# Reshaping a minibinder against a Fulvivirga thioredoxin-like protein

The target, a thioredoxin-like domain-containing protein from Fulvivirga, possibly shown as a single domain: MRGLRVTIFTSVVFFICSFDYTDQKREKTTINSAEHELTAYVFLAPDCPISLKYLHTLKEMDSIFRSKVEFIGLFPKTYSKNELEEFRREFNIDFDIVIDDNNTLIEEFNISVTPEVILVKAGKVFYQGAIDNWFYALGKNRAKPTEYYLRDAINLTLADKRVKVAKTEAIGCIISK

The starting 77-residue minibinder: QEDEYEKRREELENFAKNNKDLYQDFLKEVDEKGDEDQEEEKEKFKELLDKFKEGKLSPEERREFKKAMRPLVRLIQ

Backbone model:
């Protein structure tokens, strides 16, 4: 009875919790891992109104491209893991978000604002800049974008075509240095 | 622990300073499009924004600042 109580109870409780978590994670991981060709890094900040305004667009793009593109959000080092977890929960973010430890990627790619994106395939950057041209100056935005920089870069890269607009200037919240 | 808190507070002050015009423009847009239903969130955001610009937000007040901003962002999307 002791071996049954220790093994079965612990295993059943942990397996039930792990099974539920593992099933959800396994299903998501299988979909993402099977067809990811590109990674889209999106630099975000939870206190940035412009980053928040883009969440709907990013969630829509994640849903559309999910089988081919992995979206990864990145918070500057000034934010905590607890703030990240609250952000994902409050906005129902389905893509992964991590802290850019020591601002390593921010410094490597000279990221100056949030939101700003980098599109990577096989370790090479194919696009860097704004998500689109919704904002044309600080505090000034169009009713709708007229240029869709990230979407076009994704589609061209997936088609093995040259990205015509490979670099743009992002408009957003300045990252502290 | 205290050094990390002070470092984060300083970084938040720099963030607020570097982005003050952006927050003022956001608040202006909210005032133009907002209605009675959002007045409580607007007043809370304004109060906390003043503290944010002075670097005086506690960790709890920073959380409340982000919570107040969320419905205002939806208002003007």
């Amino acid at each position: 009875m002791r071996g049954l109580r220790v093994t079965i109870f612990t295993s059943v409780v942990f397996f039930i919790c792990s099974f539920d978590y593992t099933d959800q994670k396994r299903e998501k991981t299988t979909i993402n891992s099977a067809e990811h060709e590109l990674t889209a890094y999106v630099f975000l900040a939870p206190d940035c109104p412009i980053s928040l305004k883009y969440l709907h667009t990013l969630k829509e793009m994640d849903s559309i491209f999910r089988s081919k593109v992995e979206f990864i959000g990145l918070f500057p080092k000034t934010y905590s893991k607890n703030e990240l977890e609250e952000f994902r929960r409050e906005f129902n973010i389905d893509f992964d978000i991590v802290i850019d430890d020591n601002n390593t990627l921010i410094e490597e790619f000279n990221i100056s604002v949030t939101p700003e994106v980098i599109l990577v395939k096989a370790g090479k950057v194919f696009y860097q800049g704004a998500i689109d041209n919704w904002f044309y100056a600080l505090g000034k935005n169009r009713a709708k974008p007229t240029e869709y920089y990230l979407r076009d870069a994704i589609n061209l890269t997936l088609a093995d075509k040259r990205v015509k607009v490979a670099k743009t200037e992002a408009i957003g919240c300045i990252i502290s240095k | 622990q205290e050094d990390e808190y002070e470092k984060r507070r300083e970084e938040l002050e720099n963030f607020a300073k570097n982005n003050k015009d952006l927050y003022q423009d956001f608040l202006k847009e909210v005032d133009e499009k907002g209605d009675e239903d959002q007045e409580e969130e607007k007043e809370k955001f304004k109060e906390l924004l003043d503290k944010f610009k002075e670097g005086k937000l506690s960790p709890e007040e920073r959380r409340e600042f982000k919570k107040a901003m969320r419905p205002l962002v939806r208002l003007i999307q």

The binder's first helix lay across the target's Pro49, Ile50, Leu138 and the strand from Gly172 to Ile174. Its third helix faced the target's Leu52, Lys53, Phe91 and an acidic patch including Asp47, Glu83 and Glu90. All structures and shifts in binding described here came from computation, with nothing measured.

## The strand and its neighbors

The first mutant was Phe15→Met + Gly34→Thr + Val73→Ile. Phe15 had rested on the target's Asp47 and Cys173, and Val73 on its Leu52 and Lys53, while Gly34 had no steady contact. Predicted binding was stronger, making this the current lead. Met15 shifted to the target's Ile174 and Ser176, and the longer Ile73 also reached its Phe91. Either may have improved the packing.

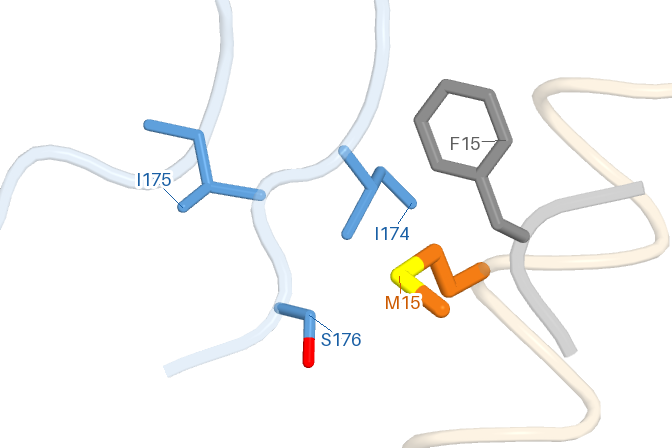
Phe15→Met beside target Ile174, Ile175 and Ser176, with the old side chain gray, the new one orange and target residues blue. These views use one predicted model apiece and draw its polar contacts as dashes; the discussion ignores those that don't recur across predictions.

Asn19→Phe + Lys67→Gly replaced a hydrogen bond donor or acceptor at the target's Ile174 backbone and a salt-bridge partner of its Glu86. The pair was predicted to be very damaging, and no reliable pose emerged. Phenylalanine's ring cannot replace that hydrogen bond, and glycine may have loosened the helix.

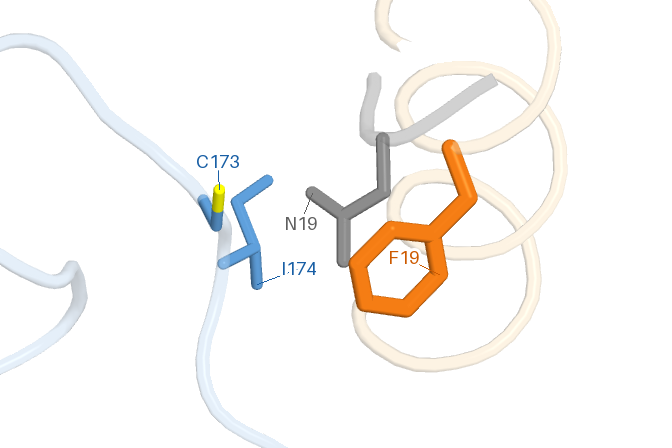
Asn19→Phe near target Cys173 and Ile174.

In Asn14→Gln + Tyr23→Phe + Arg74→Tyr, the original residues had respectively grazed the target's Ile174, hydrogen-bonded to its Asp47 backbone and paired with its Glu90. The mutant came out far behind in the prediction, its placement uncertain. Losing the hydroxyl at 23 or the charge at 74 could explain it.

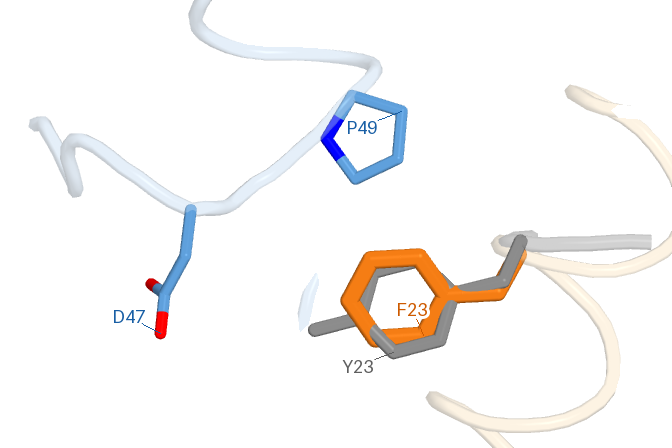
Tyr23→Phe near target Asp47 and Pro49.

Next came Asn18→Val + Tyr23→Phe + Phe26→Leu. Asn18 had hydrogen-bonded to the target's Gly172 backbone, and both rings had leaned on its Pro49. This was expected to be a much weaker binder, with no dependable pose. Stripping polar groups that meet exposed backbone may have been costly, as may shrinking position 26.

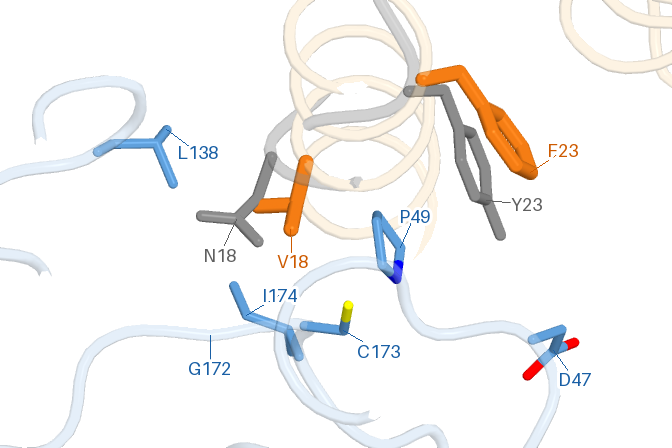
Asn18→Val and Tyr23→Phe around target Asp47, Pro49, Gly172 and Ile174.

## Around the target's Pro49 and Leu52

Asp21→Asn + Phe26→Tyr + Arg74→Trp altered residues that had brushed the target's Leu138, covered its Pro49 and bridged to its Glu90. Predicted binding was far weaker, and the binder could not be placed with confidence. As with tyrosine earlier, an aromatic at 74 gave up a charge pair, one possible cause.

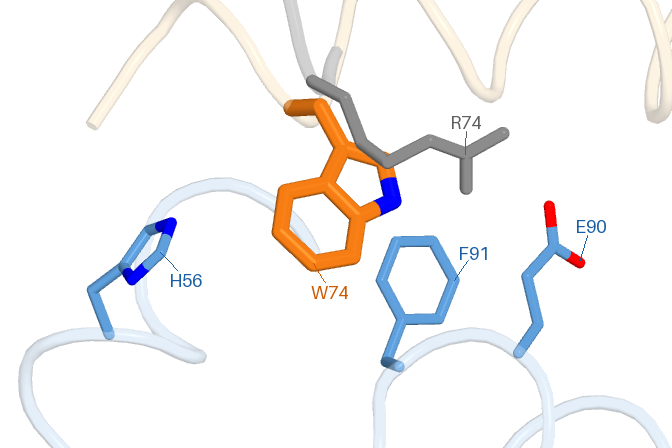
Arg74→Trp near target His56, Glu90 and Phe91.

The following mutant was Leu22→Trp + Glu29→Asp + Met69→Tyr. Leu22 had nestled between the target's Ile50, Leu138 and Cys173, Glu29 had paired with its Lys53, and Met69 had touched its Asp47, Pro49 and Leu52. It was predicted to bind much worse and lacked a trustworthy pose. The large rings perhaps crowded these snug spots.

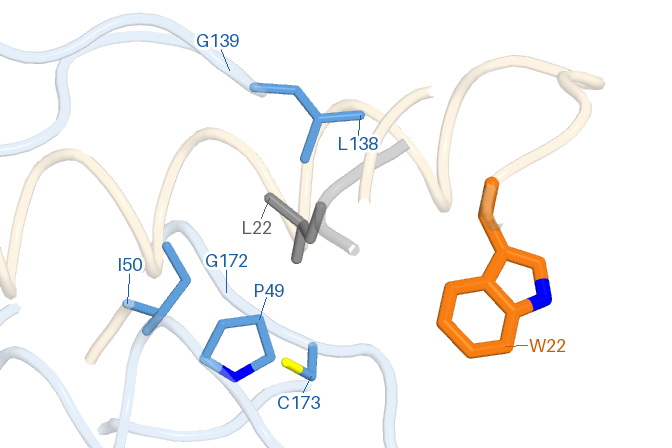
Leu22→Trp among target Pro49, Ile50, Leu138 and Cys173.

Met15→Phe + Met69→Tyr + Ile73→Val restored the starting residues facing the target's Ile174 and Phe91, and again put a ring beside its Leu52. The combination was predicted to be severely damaging, leaving the pose unresolved. Phe15 and Val73 had docked in the starting design, so suspicion fell on Tyr69.

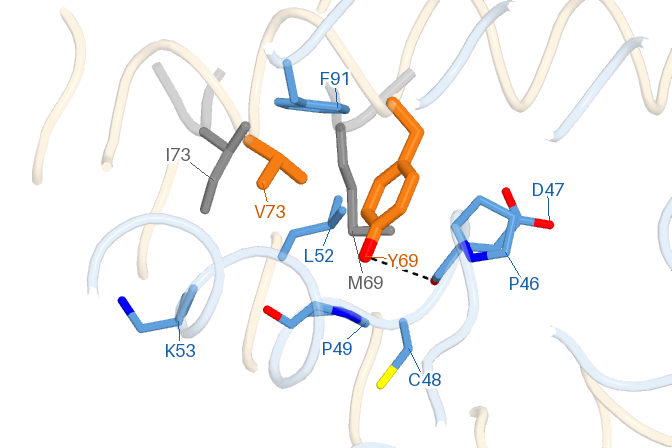
Met69→Tyr and Ile73→Val near target Pro49, Leu52, Lys53 and Phe91.

## Along the first helix

Arg8→Tyr + Leu12→Asn + Met15→Phe changed a residue skimming the target's Ser176 and Lys177, another with no steady contact, and the methionine on its Ile174. The mutant came out behind in the prediction. Tyr8 and Asn12 made no lasting contact, Phe15 returned to the target's Asp47 and Cys173, and the binder's Asn18 lost its bond to target Gly172. Phenylalanine seemed to seat this helix less well.

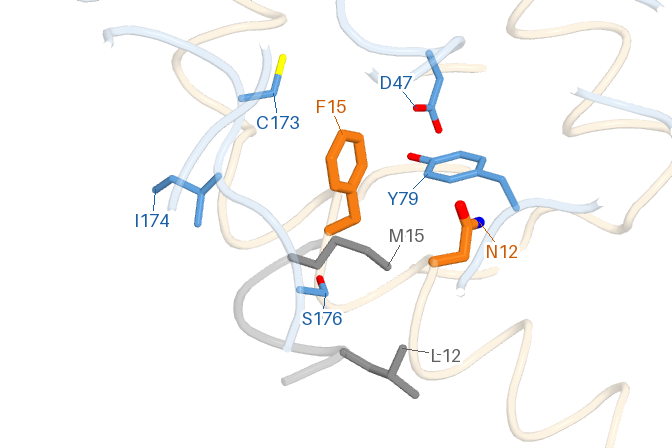
Met15→Phe and Leu12→Asn, with target Asp47, Cys173, Ile174 and Ser176.

## The acidic patch and the strand

Arg70→Gly + Gln77→His removed an arginine lying against the target's Glu90 and Phe91 and a glutamine bonded to its Leu52 backbone. Predicted binding fell steeply, with no convincing pose. Glycine offers no side chain to cover a ring and tends to destabilize helices, though His77 may have shared the blame.

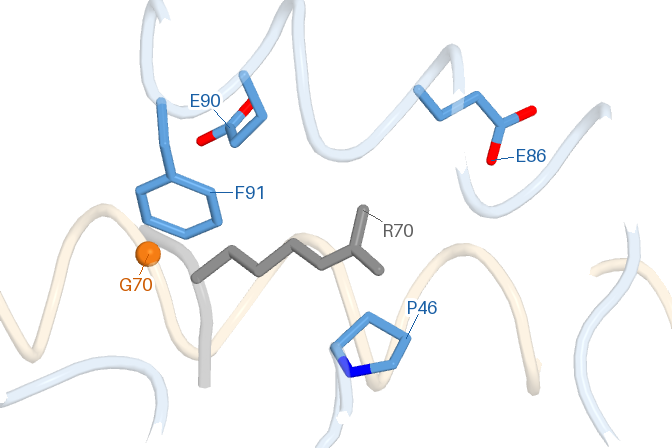
Arg70→Gly near target Glu86, Glu90 and Phe91.

Asn18→His + Leu22→Ile + Lys66→Ser involved the partner of the target's Gly172 backbone, the leucine on its Ile50 and Leu138, and a lysine paired with its Glu83. The set was predicted to be advantageous and became the current lead. His18 kept the backbone hydrogen bond, Ile22 picked up the target's Pro49, and Ser66 bonded to its Pro46 backbone. Together these may have outweighed the lost salt bridge.

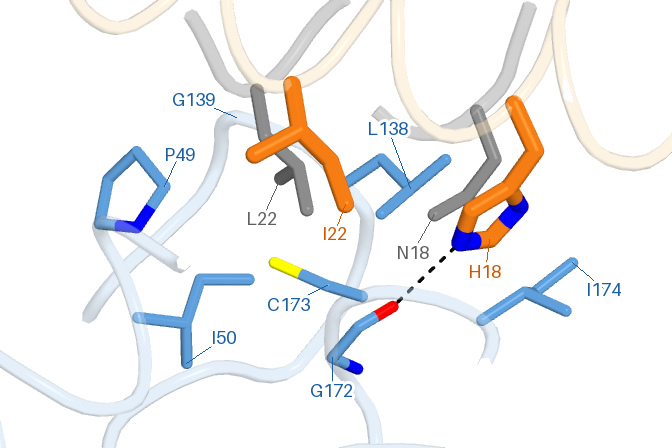
Leu22→Ile and Asn18→His among target Pro49, Ile50, Leu138 and Gly172.

Met15→Tyr + Arg70→Thr swapped the methionine on the target's Ile174 and Ser176 and the arginine bridging to its Glu90. This mutant was predicted to bind better and was carried forward. Tyr15 held the methionine's contacts and added the target's Ile175. Phenylalanine had sat elsewhere, so the hydroxyl may matter. Thr70 still touched the target's Glu90 and Phe91, suggesting that packing there counted for more than charge.

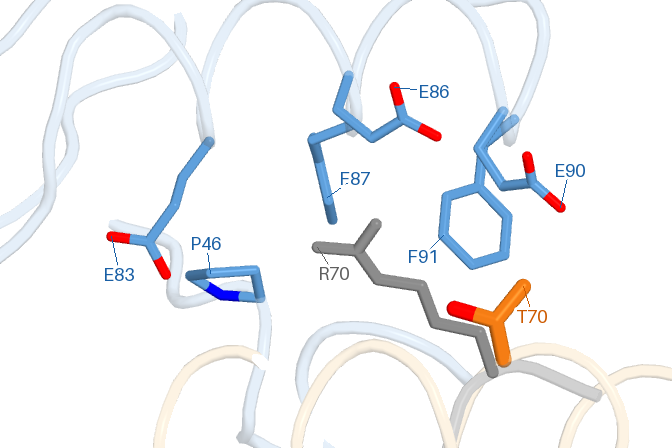
Arg70→Thr near target Glu86, Glu90 and Phe91.

Lys67→Arg + Thr70→Arg replaced a lysine that now lacked a steady partner and the threonine on the target's Glu90 and Phe91. The changes were predicted to be tolerated, without a gain, so the current lead stayed. Both arginines paired with the target's Glu86, but exposed salt bridges compete with water and probably added little.

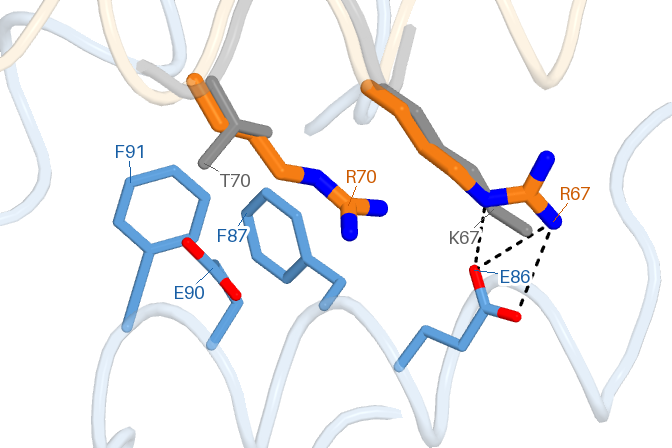
Thr70→Arg and Lys67→Arg near target Glu86, Glu90 and Phe91.

Then came Lys20→Ala + Ser66→Glu + Met69→Ile. Lys20 had no regular contact, Ser66 had touched the target's Pro46 and Asp47, and Met69 its Asp47, Pro49 and Leu52. The mutant came out ahead in the prediction and took over as the current lead. Ile69 retained only the target's Asp47, and Glu66 sat close to the like charges of its Asp47 and Glu83. The binder's Arg63 formed a new salt bridge to that Glu83, but the contacts did not fully explain the gain.

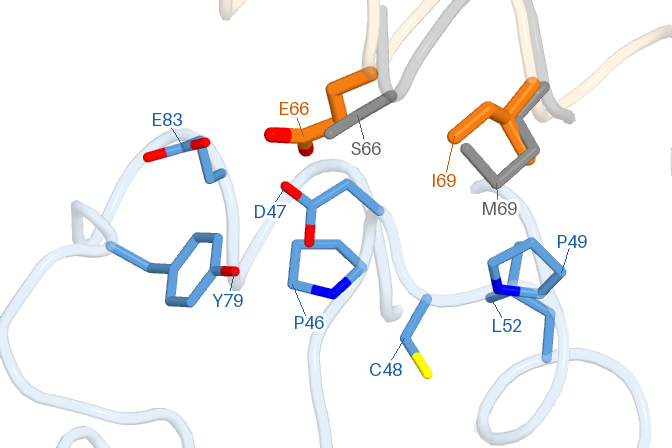
Ser66→Glu and Met69→Ile near target Pro46, Asp47, Leu52 and Glu83.

## Across both helices

Asn19→Val + Lys67→Asn + Arg74→Tyr changed residues that had bonded to the target's Ile174 backbone, grazed its Glu86 and held its Glu90. It was expected to be a far weaker binder, and no credible pose was found. Valine's side chain cannot hydrogen-bond and tyrosine carries no positive charge, so either loss could have been responsible.

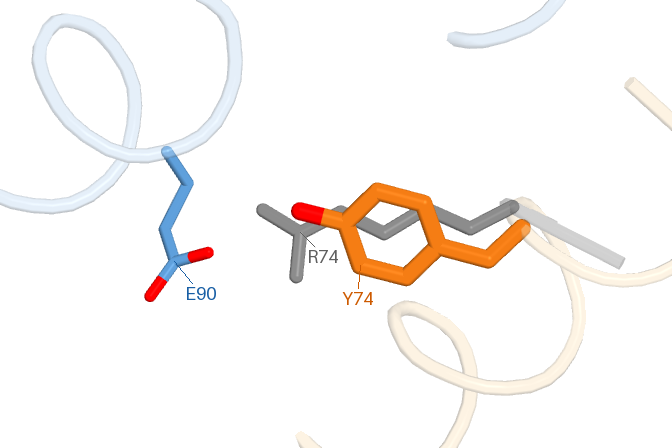
Arg74→Tyr beside target Glu90.

In Glu66→Ser + Lys67→Arg + Ile73→Phe, the old side chains had lain by the target's Asp47 and Glu83, near its Glu86, and against its Leu52, Lys53 and Phe91. Predicted binding was about the same, and the current lead was kept. Ser66 hydrogen-bonded to the target's Asp47, Phe73 matched the isoleucine's contacts, and Arg67 found no steady partner. The binder's Arg63 lost its salt bridges, possibly cancelling any benefit.

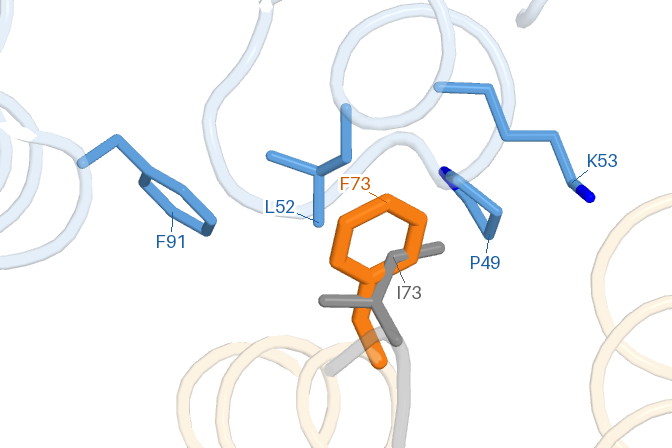
Ile73→Phe near target Leu52, Lys53 and Phe91.

Glu66→Ser + Thr70→Arg + Ile73→Phe repeated the changes at 66 and 73 and replaced the threonine on the target's Phe91. It came out level in the prediction and was not adopted. Arg70 reached the target's Pro46 backbone and bridged to its Glu86 and Glu90. Meanwhile the binder's Tyr23 lost its bond to target Asp47 and its Arg63 left target Glu83, so gains and losses may have balanced.

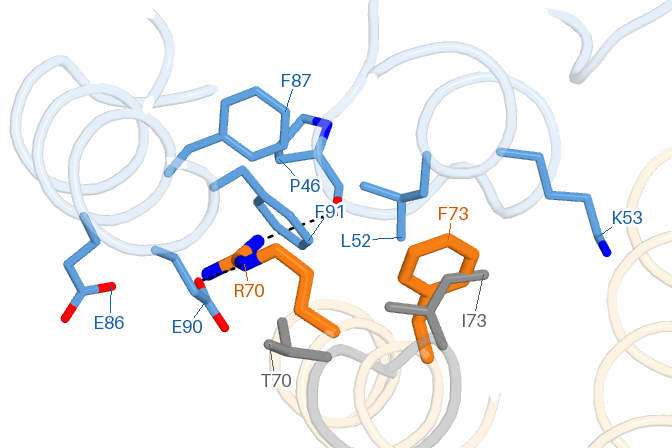
Thr70→Arg and Ile73→Phe among target Pro46, Leu52, Glu86, Glu90 and Phe91.

Arg8→Asn + Asn19→Ala + Glu66→Arg altered residues that had brushed the target's Lys177, bonded to its Ile174 backbone and faced its Asp47 and Glu83. The mutant was predicted to bind much worse. Arg66 paired with the target's Glu83 in place of the binder's Arg63, while Asn8 and Ala19 made no steady contact. Losing the asparagine's hold on the strand was the likeliest cause.

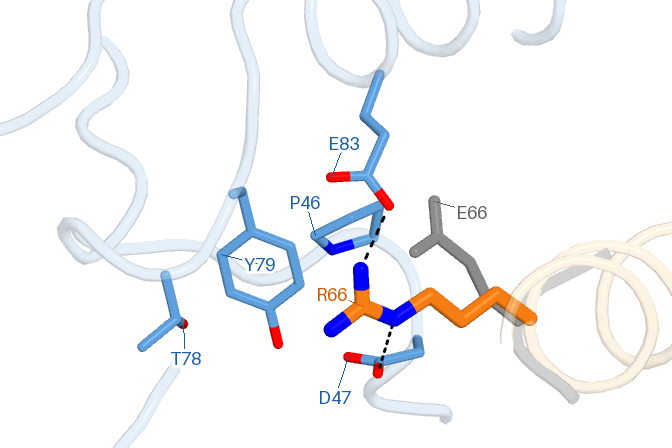
Glu66→Arg near target Asp47, Tyr79 and Glu83.

## What this target wants from a binder

The best design came from Lys20→Ala + Ser66→Glu + Met69→Ile, and also carried Tyr15, His18, Ile22, Thr34, Thr70 and Ile73. It was predicted to bind far better than the start, with a confidently modelled interface.

Its sequence: QEDEYEKRREELENYAKHNADIYQDFLKEVDEKTDEDQEEEKEKFKELLDKFKEGKLSPEERREFEKAITPLIRLIQ

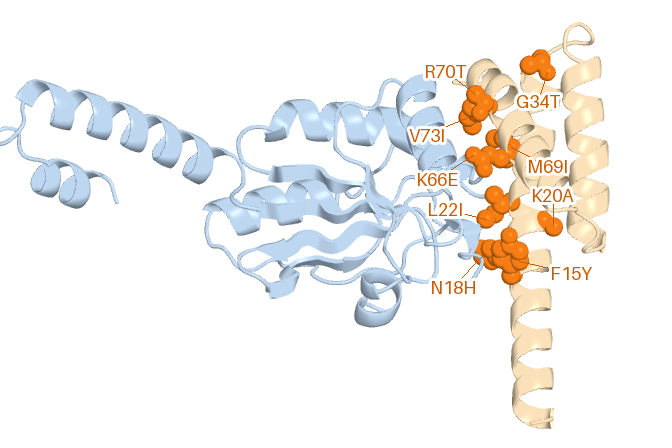
The final complex, with the target pale blue, the binder pale orange and side chains that differ from the start as orange spheres.

Because changes came in groups, single-position preferences remain inferences. On the first helix, the predictions favor polar side chains that meet the target's backbone: His or Asn at 18 for its Gly172, Asn19 for its Ile174, and Tyr23 for its Asp47. They also favor Tyr15 along the target's Ile174 to Ser176, a medium aliphatic residue at 22, Phe26 on its Pro49 and Glu29 opposite its Lys53.

On the third helix, they favor Ile or Met at 69, Thr or Arg at 70 and Ile or Phe at 73 against the target's Phe91, and Arg74 for its Glu90. Position 66 accepted serine or even glutamate, the latter with the binder's Arg63 engaging target Glu83. Extra arginines near the acidic patch brought no predicted gain.

The predictions argue against replacing Asn19, removing the hydroxyl of Tyr23, placing large rings at 22, 69 or 74, and putting glycine in the third helix.